# Reading the interface between a minibinder and YerC/YecD

The binder covers a largely helical surface of the bacterial TrpR-like protein YerC/YecD, where exposed aromatic rings lie among small polar residues and charged side chains. Each change in binding described here is a computed prediction, as is each structure, and none has been checked by experiment.

Target sequence: MDWKRKENQRLIEALLIIKNADQAKRFLRDLMTEKEIDEFAKRLKTAEMLSNKISYSNIEKETGFSSTTVARVSKWLNDGTGGYKEIIKNMHHNNSTKIRK

Starting sequence of the 94-residue binder: MSTHEQLEAVDQKENRLVRRAAAEVGPEEIANEYQPFALQAAREVRDIVRRNAGRLSAAEREQVRDAIDGFDDYAEFDPDIAAIVEDLRRLLRQ

Predicted structure:
Amino acid sequence: MDWKRKENQRLIEALLIIKNADQAKRFLRDLMTEKEIDEFAKRLKTAEMLSNKISYSNIEKETGFSSTTVARVSKWLNDGTGGYKEIIKNMHHNNSTKIRK
Amino acid sequence: MSTHEQLEAVDQKENRLVRRAAAEVGPEEIANEYQPFALQAAREVRDIVRRNAGRLSAAEREQVRDAIDGFDDYAEFDPDIAAIVEDLRRLLRQ
Repeated sequence: MDWKRKENQRLIEALLIIKNADQAKRFLRDLMTEKEIDEFAKRLKTAEMLSNKISYSNIEKETGFSSTTVARVSKWLNDGTGGYKEIIKNMHHNNSTKIRK
Repeated sequence: MSTHEQLEAVDQKENRLVRRAAAEVGPEEIANEYQPFALQAAREVRDIVRRNAGRLSAAEREQVRDAIDGFDDYAEFDPDIAAIVEDLRRLLRQ
């Protein structure tokens, strides 16, 4: 990934403007198809389930993902950039106050 | 076996190997040892594409693009997979 590319930087800037659930929902819906939103939501759920030591079999049943897709999420959760770990930690820490408003 | 069926068989084999290993060693351990399965699958796909270069249907070319997308997630962690992904992209441009 080349984060120095202007297009990639502009996407990150757009994400950093989002301050609430309404803004997030509207931007994601305009930017992505429903299938893409569903796919990425399931990847995050997979990372959460793996963090809680839930089996591949139960993750596959819950998400509909293949074992290889679950393995890819697991690799990035454990050995990636720490992005999944940081988000999951903060979601658990702030579970009463964020998107739920 | 058609090229389509050969590519599908590689994907199904990788999935079975990952599923079996995850059941035996757990999700955290398989994440650390997944490279042999992905590398094996990438090599098999490359061999299939090399044997059939110039004769792939539009649907088969899309099937290979989908496989490349999956392998590209591993390319960040494995230079051998990264090299195979580059080879596959080059072969599809021909």

Binder helix 1 lies against target Glu60, Ser67 and Thr68, helix 2 against Tyr56 and Ser74, and helix 3 against Arg72, Lys75 and Trp76. Each variant edits the binder and is compared with the parent sequence, the best design up to that point.

## 1. I30V and F77L

Binder Ile30 in helix 2 rests on target Tyr56, while Phe77 in helix 3 lies against target Lys75, Trp76, Asp79 and Gly80. With both edits, predicted affinity decreases, and the variant is dropped. It has no reliably modelled placement. Both replacements are smaller and may leave gaps, but their effects cannot be separated.

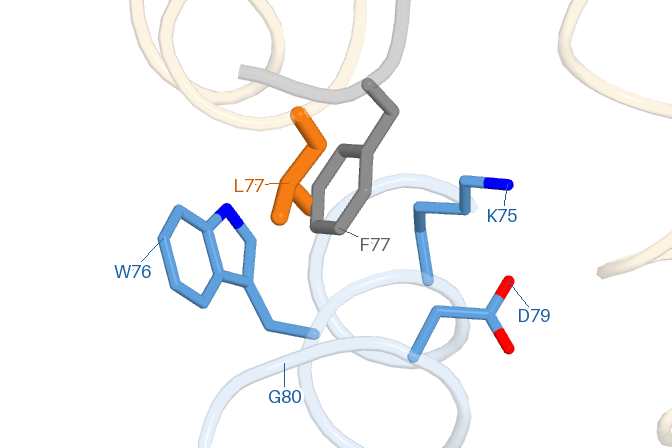
F77L near target Lys75, Trp76, Asp79 and Gly80, with the old side chain in gray, the new one in orange and target residues in blue. Here and below, any dashes link polar atoms that lie close in one sampled model; some don't hold up in repeat predictions, and the text doesn't count them.

## 2. N15Y and R19S

In helix 1, Asn15 hydrogen-bonds to the backbone of target Ser67 and Thr68. Arg19 forms a salt bridge with target Glu60 and a hydrogen bond to Ser67. The pair gives a large predicted loss and is discarded. The binding geometry becomes uncertain. Tyrosine may be too bulky for the backbone site, and serine is probably too short to reach Glu60.

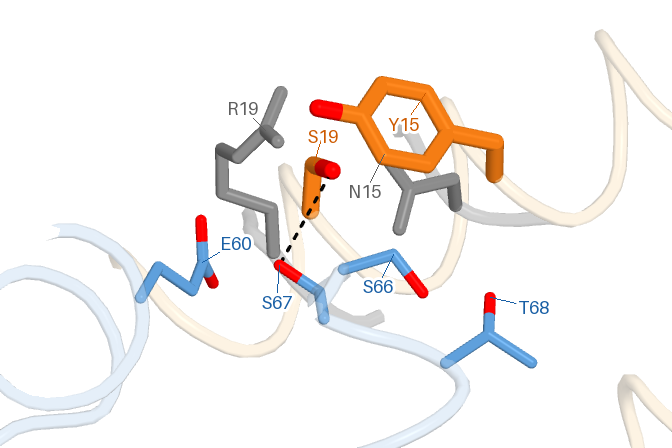
N15Y and R19S beside target Glu60, Ser66, Ser67 and Thr68.

## 3. G70R

Gly70 in helix 3 only grazes target Arg72. The edit is predicted to be neutral, so the parent sequence stays. The new arginine lies against target Arg72, where added contact may be offset by repulsion between the positive charges.

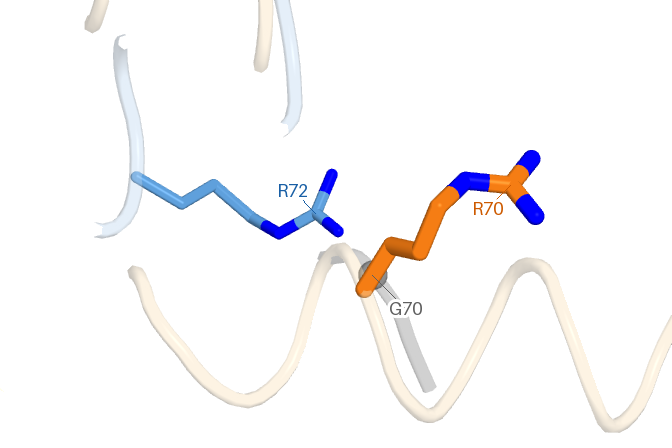
G70R next to target Arg72.

## 4. Y34E and E76M

Tyr34 in helix 2 has no consistent target partner, and Glu76 in helix 3 leans on target Trp76. Predicted affinity is essentially unchanged, and neither edit is kept. Glu34 hydrogen-bonds to target Tyr56 and touches Ala71, Met76 maintains the tryptophan contact, and binder Gln35 gains a hydrogen bond to target Lys75. The cost of removing water from these polar groups may cancel their benefit.

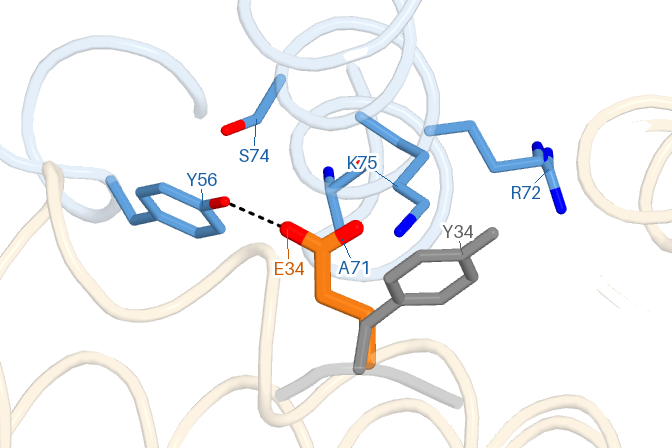
Y34E among target Tyr56, Ala71, Arg72, Ser74 and Lys75.

## 5. I30T

This edit places threonine where Ile30 meets target Tyr56. The modelled interaction gets stronger, and the variant becomes the parent sequence. Thr30 itself makes only slight contact with Tyr56, but binder Tyr34 now settles against that ring and Gln35 hydrogen-bonds to target Lys75. A smaller, more polar residue may let helix 2 seat differently. Size alone is an uncertain explanation, since valine accompanied a predicted loss in variant 1.

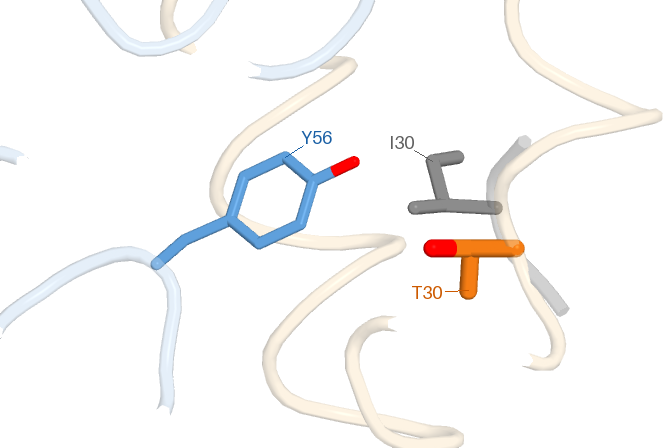
I30T beside target Tyr56.

## 6. P27N

Pro27 in helix 2 contacts target Lys53 and Tyr56. Asparagine leaves the modelled interaction about as strong as before and is not adopted here. It keeps the Tyr56 contact and hydrogen-bonds to the backbone of target Ile54, perhaps compensating for the loss of proline's rigidity and its Lys53 contact.

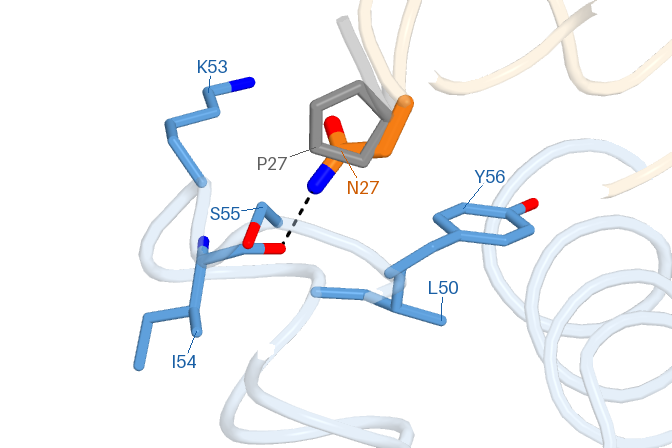
P27N near target Leu50, Lys53, Ile54, Ser55 and Tyr56.

## 7. N15V and R19Q

Asn15 bonds to the backbone of target Ser67 and Thr68, whereas Arg19 now only brushes target Glu60 and Ser67. This variant is expected to be a weaker binder and is set aside. Val15 retains a backbone hydrogen bond to Ser67 but loses Thr68, and Gln19 remains marginal. Binder Tyr34 shifts from target Tyr56 to Thr68. Losing the Asn15 amide is a plausible cause, although the pair does not isolate it.

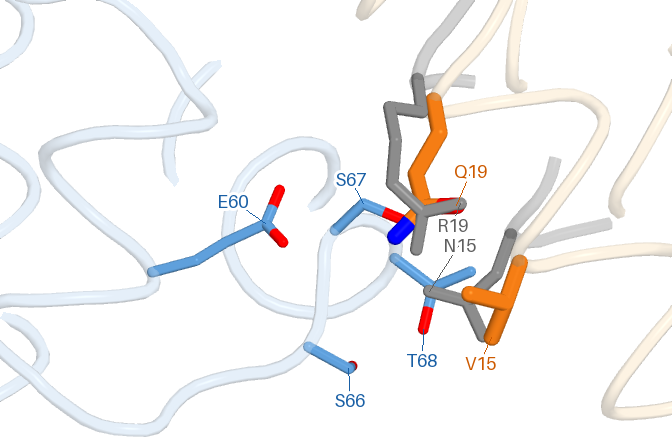
N15V and R19Q with target Glu60, Ser66, Ser67 and Thr68.

## 8. R19W and P27D

Arg19 lies loosely by target Glu60 and Ser67, and Pro27 sits against target Lys53 and Tyr56. Predicted affinity falls sharply, so the parent sequence stands. No dependable complex emerges. A large indole may crowd a polar site, or aspartate may bring an unwelcome charge near the target's loop backbone.

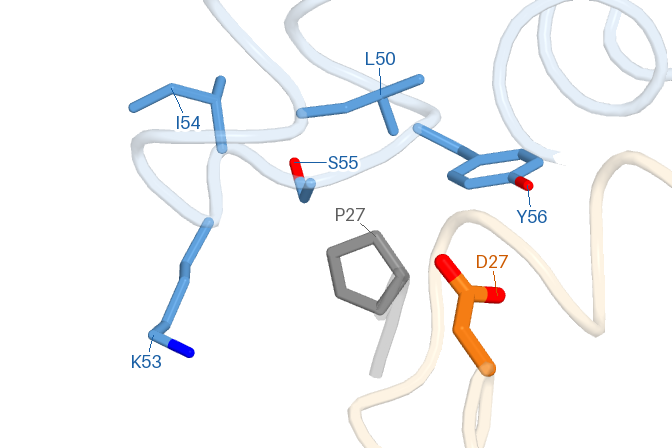
P27D laid onto the earlier design's pose, with target Leu50, Lys53, Ile54, Ser55 and Tyr56.

## 9. E14Q and Q35S

Glu14 in helix 1 touches target Thr68, and Gln35 in helix 2 hydrogen-bonds to target Lys75. Together the edits are predicted to be deleterious and are not kept. Gln14 preserves the Thr68 contact, but Ser35 has no lasting partner. Serine is probably too short for Lys75, though removing the charge at position 14 may also matter.

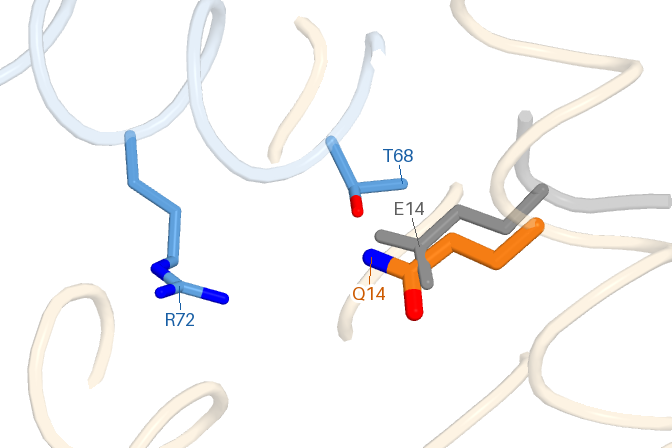
E14Q near target Thr68 and Arg72.

## 10. D73Q and F77N

In helix 3, Asp73 lies against target Arg72 and makes a backbone hydrogen bond with Trp76. Phe77 covers target Lys75, Trp76 and Asp79. The modelled interaction gets much weaker, and the variant is rejected. Its position on the target is unresolved. The edits remove both a negative charge beside arginine and a hydrophobic ring beside tryptophan, and either could be costly.

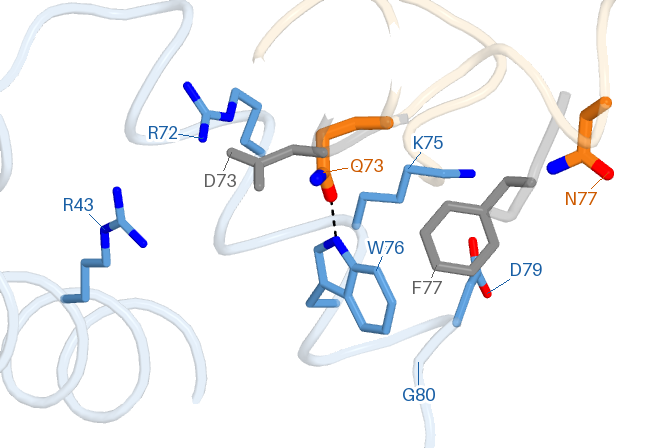
D73Q and F77N with target Arg43, Arg72, Lys75, Trp76, Asp79 and Gly80.

## 11. F77W

Tryptophan replaces the Phe77 ring that spans target Lys75, Trp76 and Asp79. The result is a predicted loss, so phenylalanine stays. Trp77 reaches the same residues, while binder Val18 moves from target Tyr56 to Thr68. The contacts offer no clear explanation, though the larger ring may nudge the binder out of its preferred position.

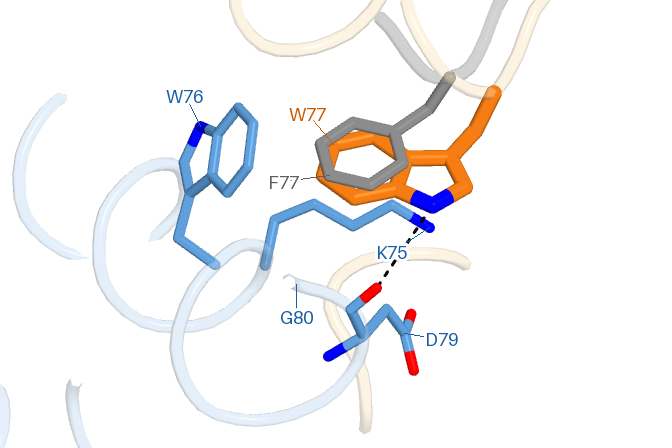
F77W against target Lys75, Trp76, Asp79 and Gly80.

## 12. N15F and P27A

Asn15 bonds to the backbone of target Ser67 and Thr68, and Pro27 adjoins target Lys53 and Tyr56. The variant is expected to be a far weaker binder and is abandoned. It cannot be placed with confidence. Phenylalanine has no side-chain hydrogen-bonding group, and alanine offers neither proline's ring nor asparagine's amide, so both edits are suspect.

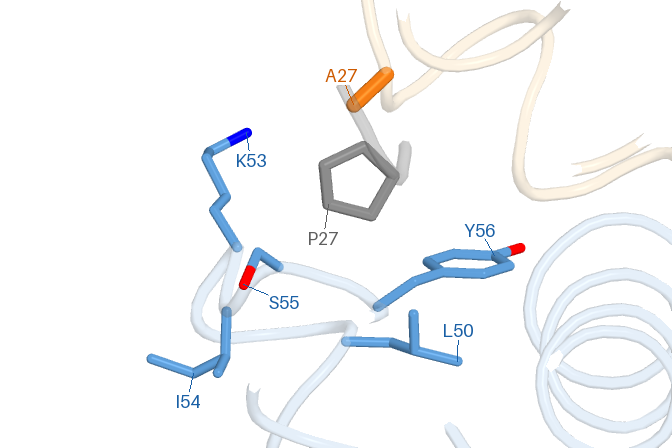
P27A laid onto the earlier design's pose, near target Leu50, Lys53, Ile54, Ser55 and Tyr56.

## 13. Y34A

Tyr34 now hydrogen-bonds to target Tyr56 and contacts both that ring and Ala71. Predicted affinity increases with alanine, and the edit joins I30T in the parent sequence. Ala34 only skims Ala71, but binder Thr30 closes onto target Tyr56 and Val18 meets Thr68, while Asn15 loses its nonpolar contact with Thr68. Removing the bulky ring probably lets neighboring residues fit better.

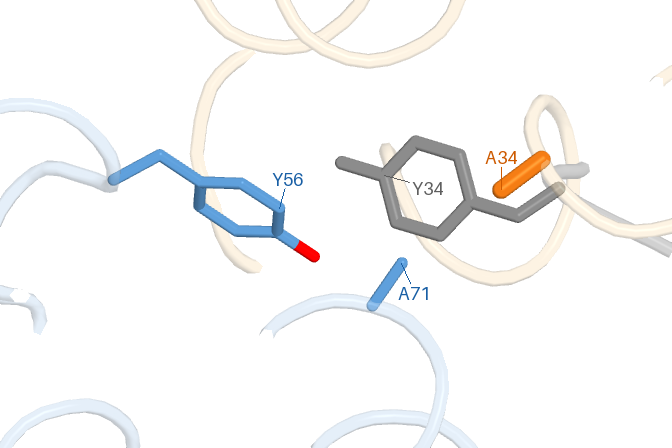
Y34A beside target Tyr56 and Ala71.

## 14. R19P

In this parent sequence, Arg19 forms a salt bridge with target Glu60. Proline is predicted to be strongly deleterious and is discarded. No convincing bound arrangement is found. Besides removing the charge, proline lacks the backbone NH needed within a helix and probably distorts helix 1.

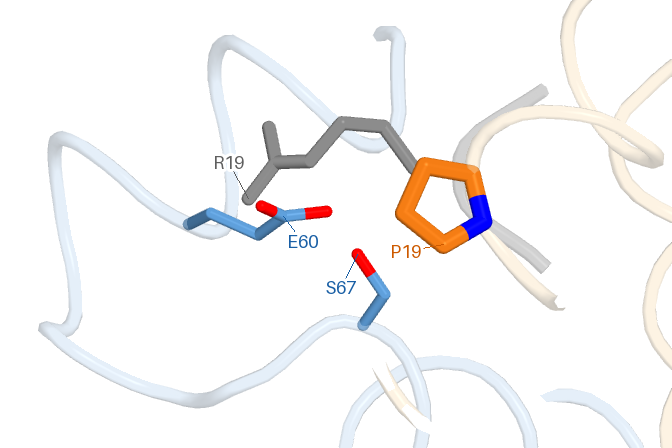
R19P near target Glu60 and Ser67.

## 15. R19Q

Glutamine now replaces the arginine paired with target Glu60. There is no appreciable predicted gain or loss, and Arg19 is retained. Gln19 makes only glancing contact with target Glu60 and Ser67, so the salt bridge appears dispensable. This points toward helix disruption in variant 14 and toward N15V in variant 7, although the latter had a different parent sequence.

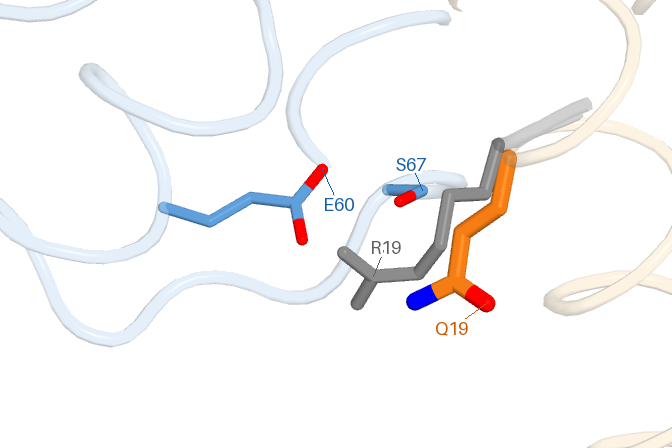
R19Q near target Glu60 and Ser67.

## 16. P27N and D73E

Pro27 contacts target Lys53 and Tyr56. Asp73 forms salt bridges with target Arg43 and Arg72 and a backbone hydrogen bond with Trp76. The pair yields a predicted gain and is carried forward. Asn27 lies against target Leu50 and Tyr56 and bonds to the Ile54 backbone, while Glu73 preserves the aspartate's contacts. Binder Glu28 trades its salt bridge with target Lys53 for contact with Asn78, and Asn15 rests on target Thr68 again. Glutamate's reach may ease pairing with the arginines. However, D73E is never tested alone and P27N was neutral in an earlier parent sequence, so neither earns sole credit.

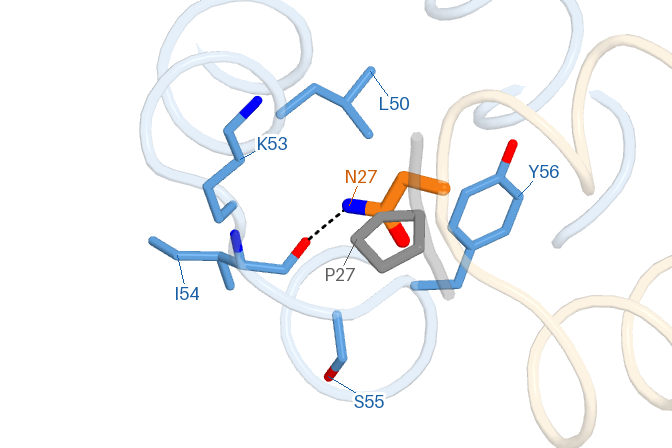
P27N with target Leu50, Lys53, Ile54, Ser55 and Tyr56.

## What the target wants from a binder

The best design is variant 16, carrying P27N, I30T, Y34A and D73E. It has a confidently modelled interface and is expected to be a much stronger binder than the starting design.

Final sequence: MSTHEQLEAVDQKENRLVRRAAAEVGNEETANEAQPFALQAAREVRDIVRRNAGRLSAAEREQVRDAIDGFDEYAEFDPDIAAIVEDLRRLLRQ

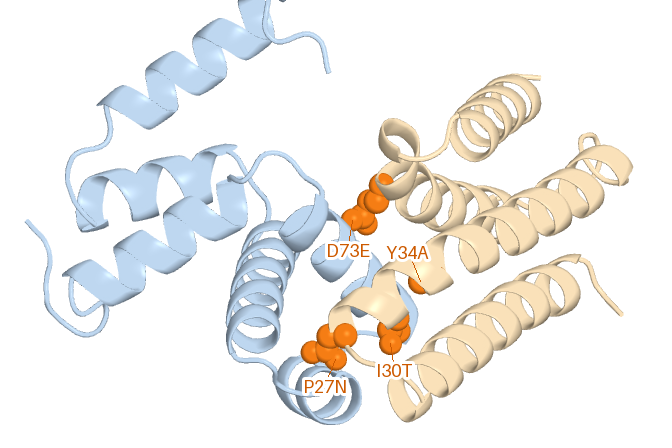
The whole final complex, with the target in pale blue, the binder in pale orange and side chains that differ from the start as orange spheres.

Around target Tyr56, the predictions favor compact side chains. Binder Val18, Ala22, Asn27 and Thr30 surround the ring, with a small alanine nearby at position 34. The amide at binder position 27 also reaches the target's loop backbone.

At target Ser67 and Thr68, they favor a small hydrogen-bonding residue, binder Asn15. Position 19 accepts arginine or glutamine, both long, polar and compatible with a helix. Target Arg43 and Arg72 suit an acidic residue at binder position 73. Target Lys75 takes hydrogen bonds from binder Asn32 and Gln35 and, with Trp76, forms a seat for binder Phe77.

The clearest things to avoid are proline at binder position 19 and tryptophan at 77. Hydrophobic residues at 15, serine at 35, a neutral residue at 73 and nonaromatic residues at 77 also accompany predicted losses, though only in paired edits.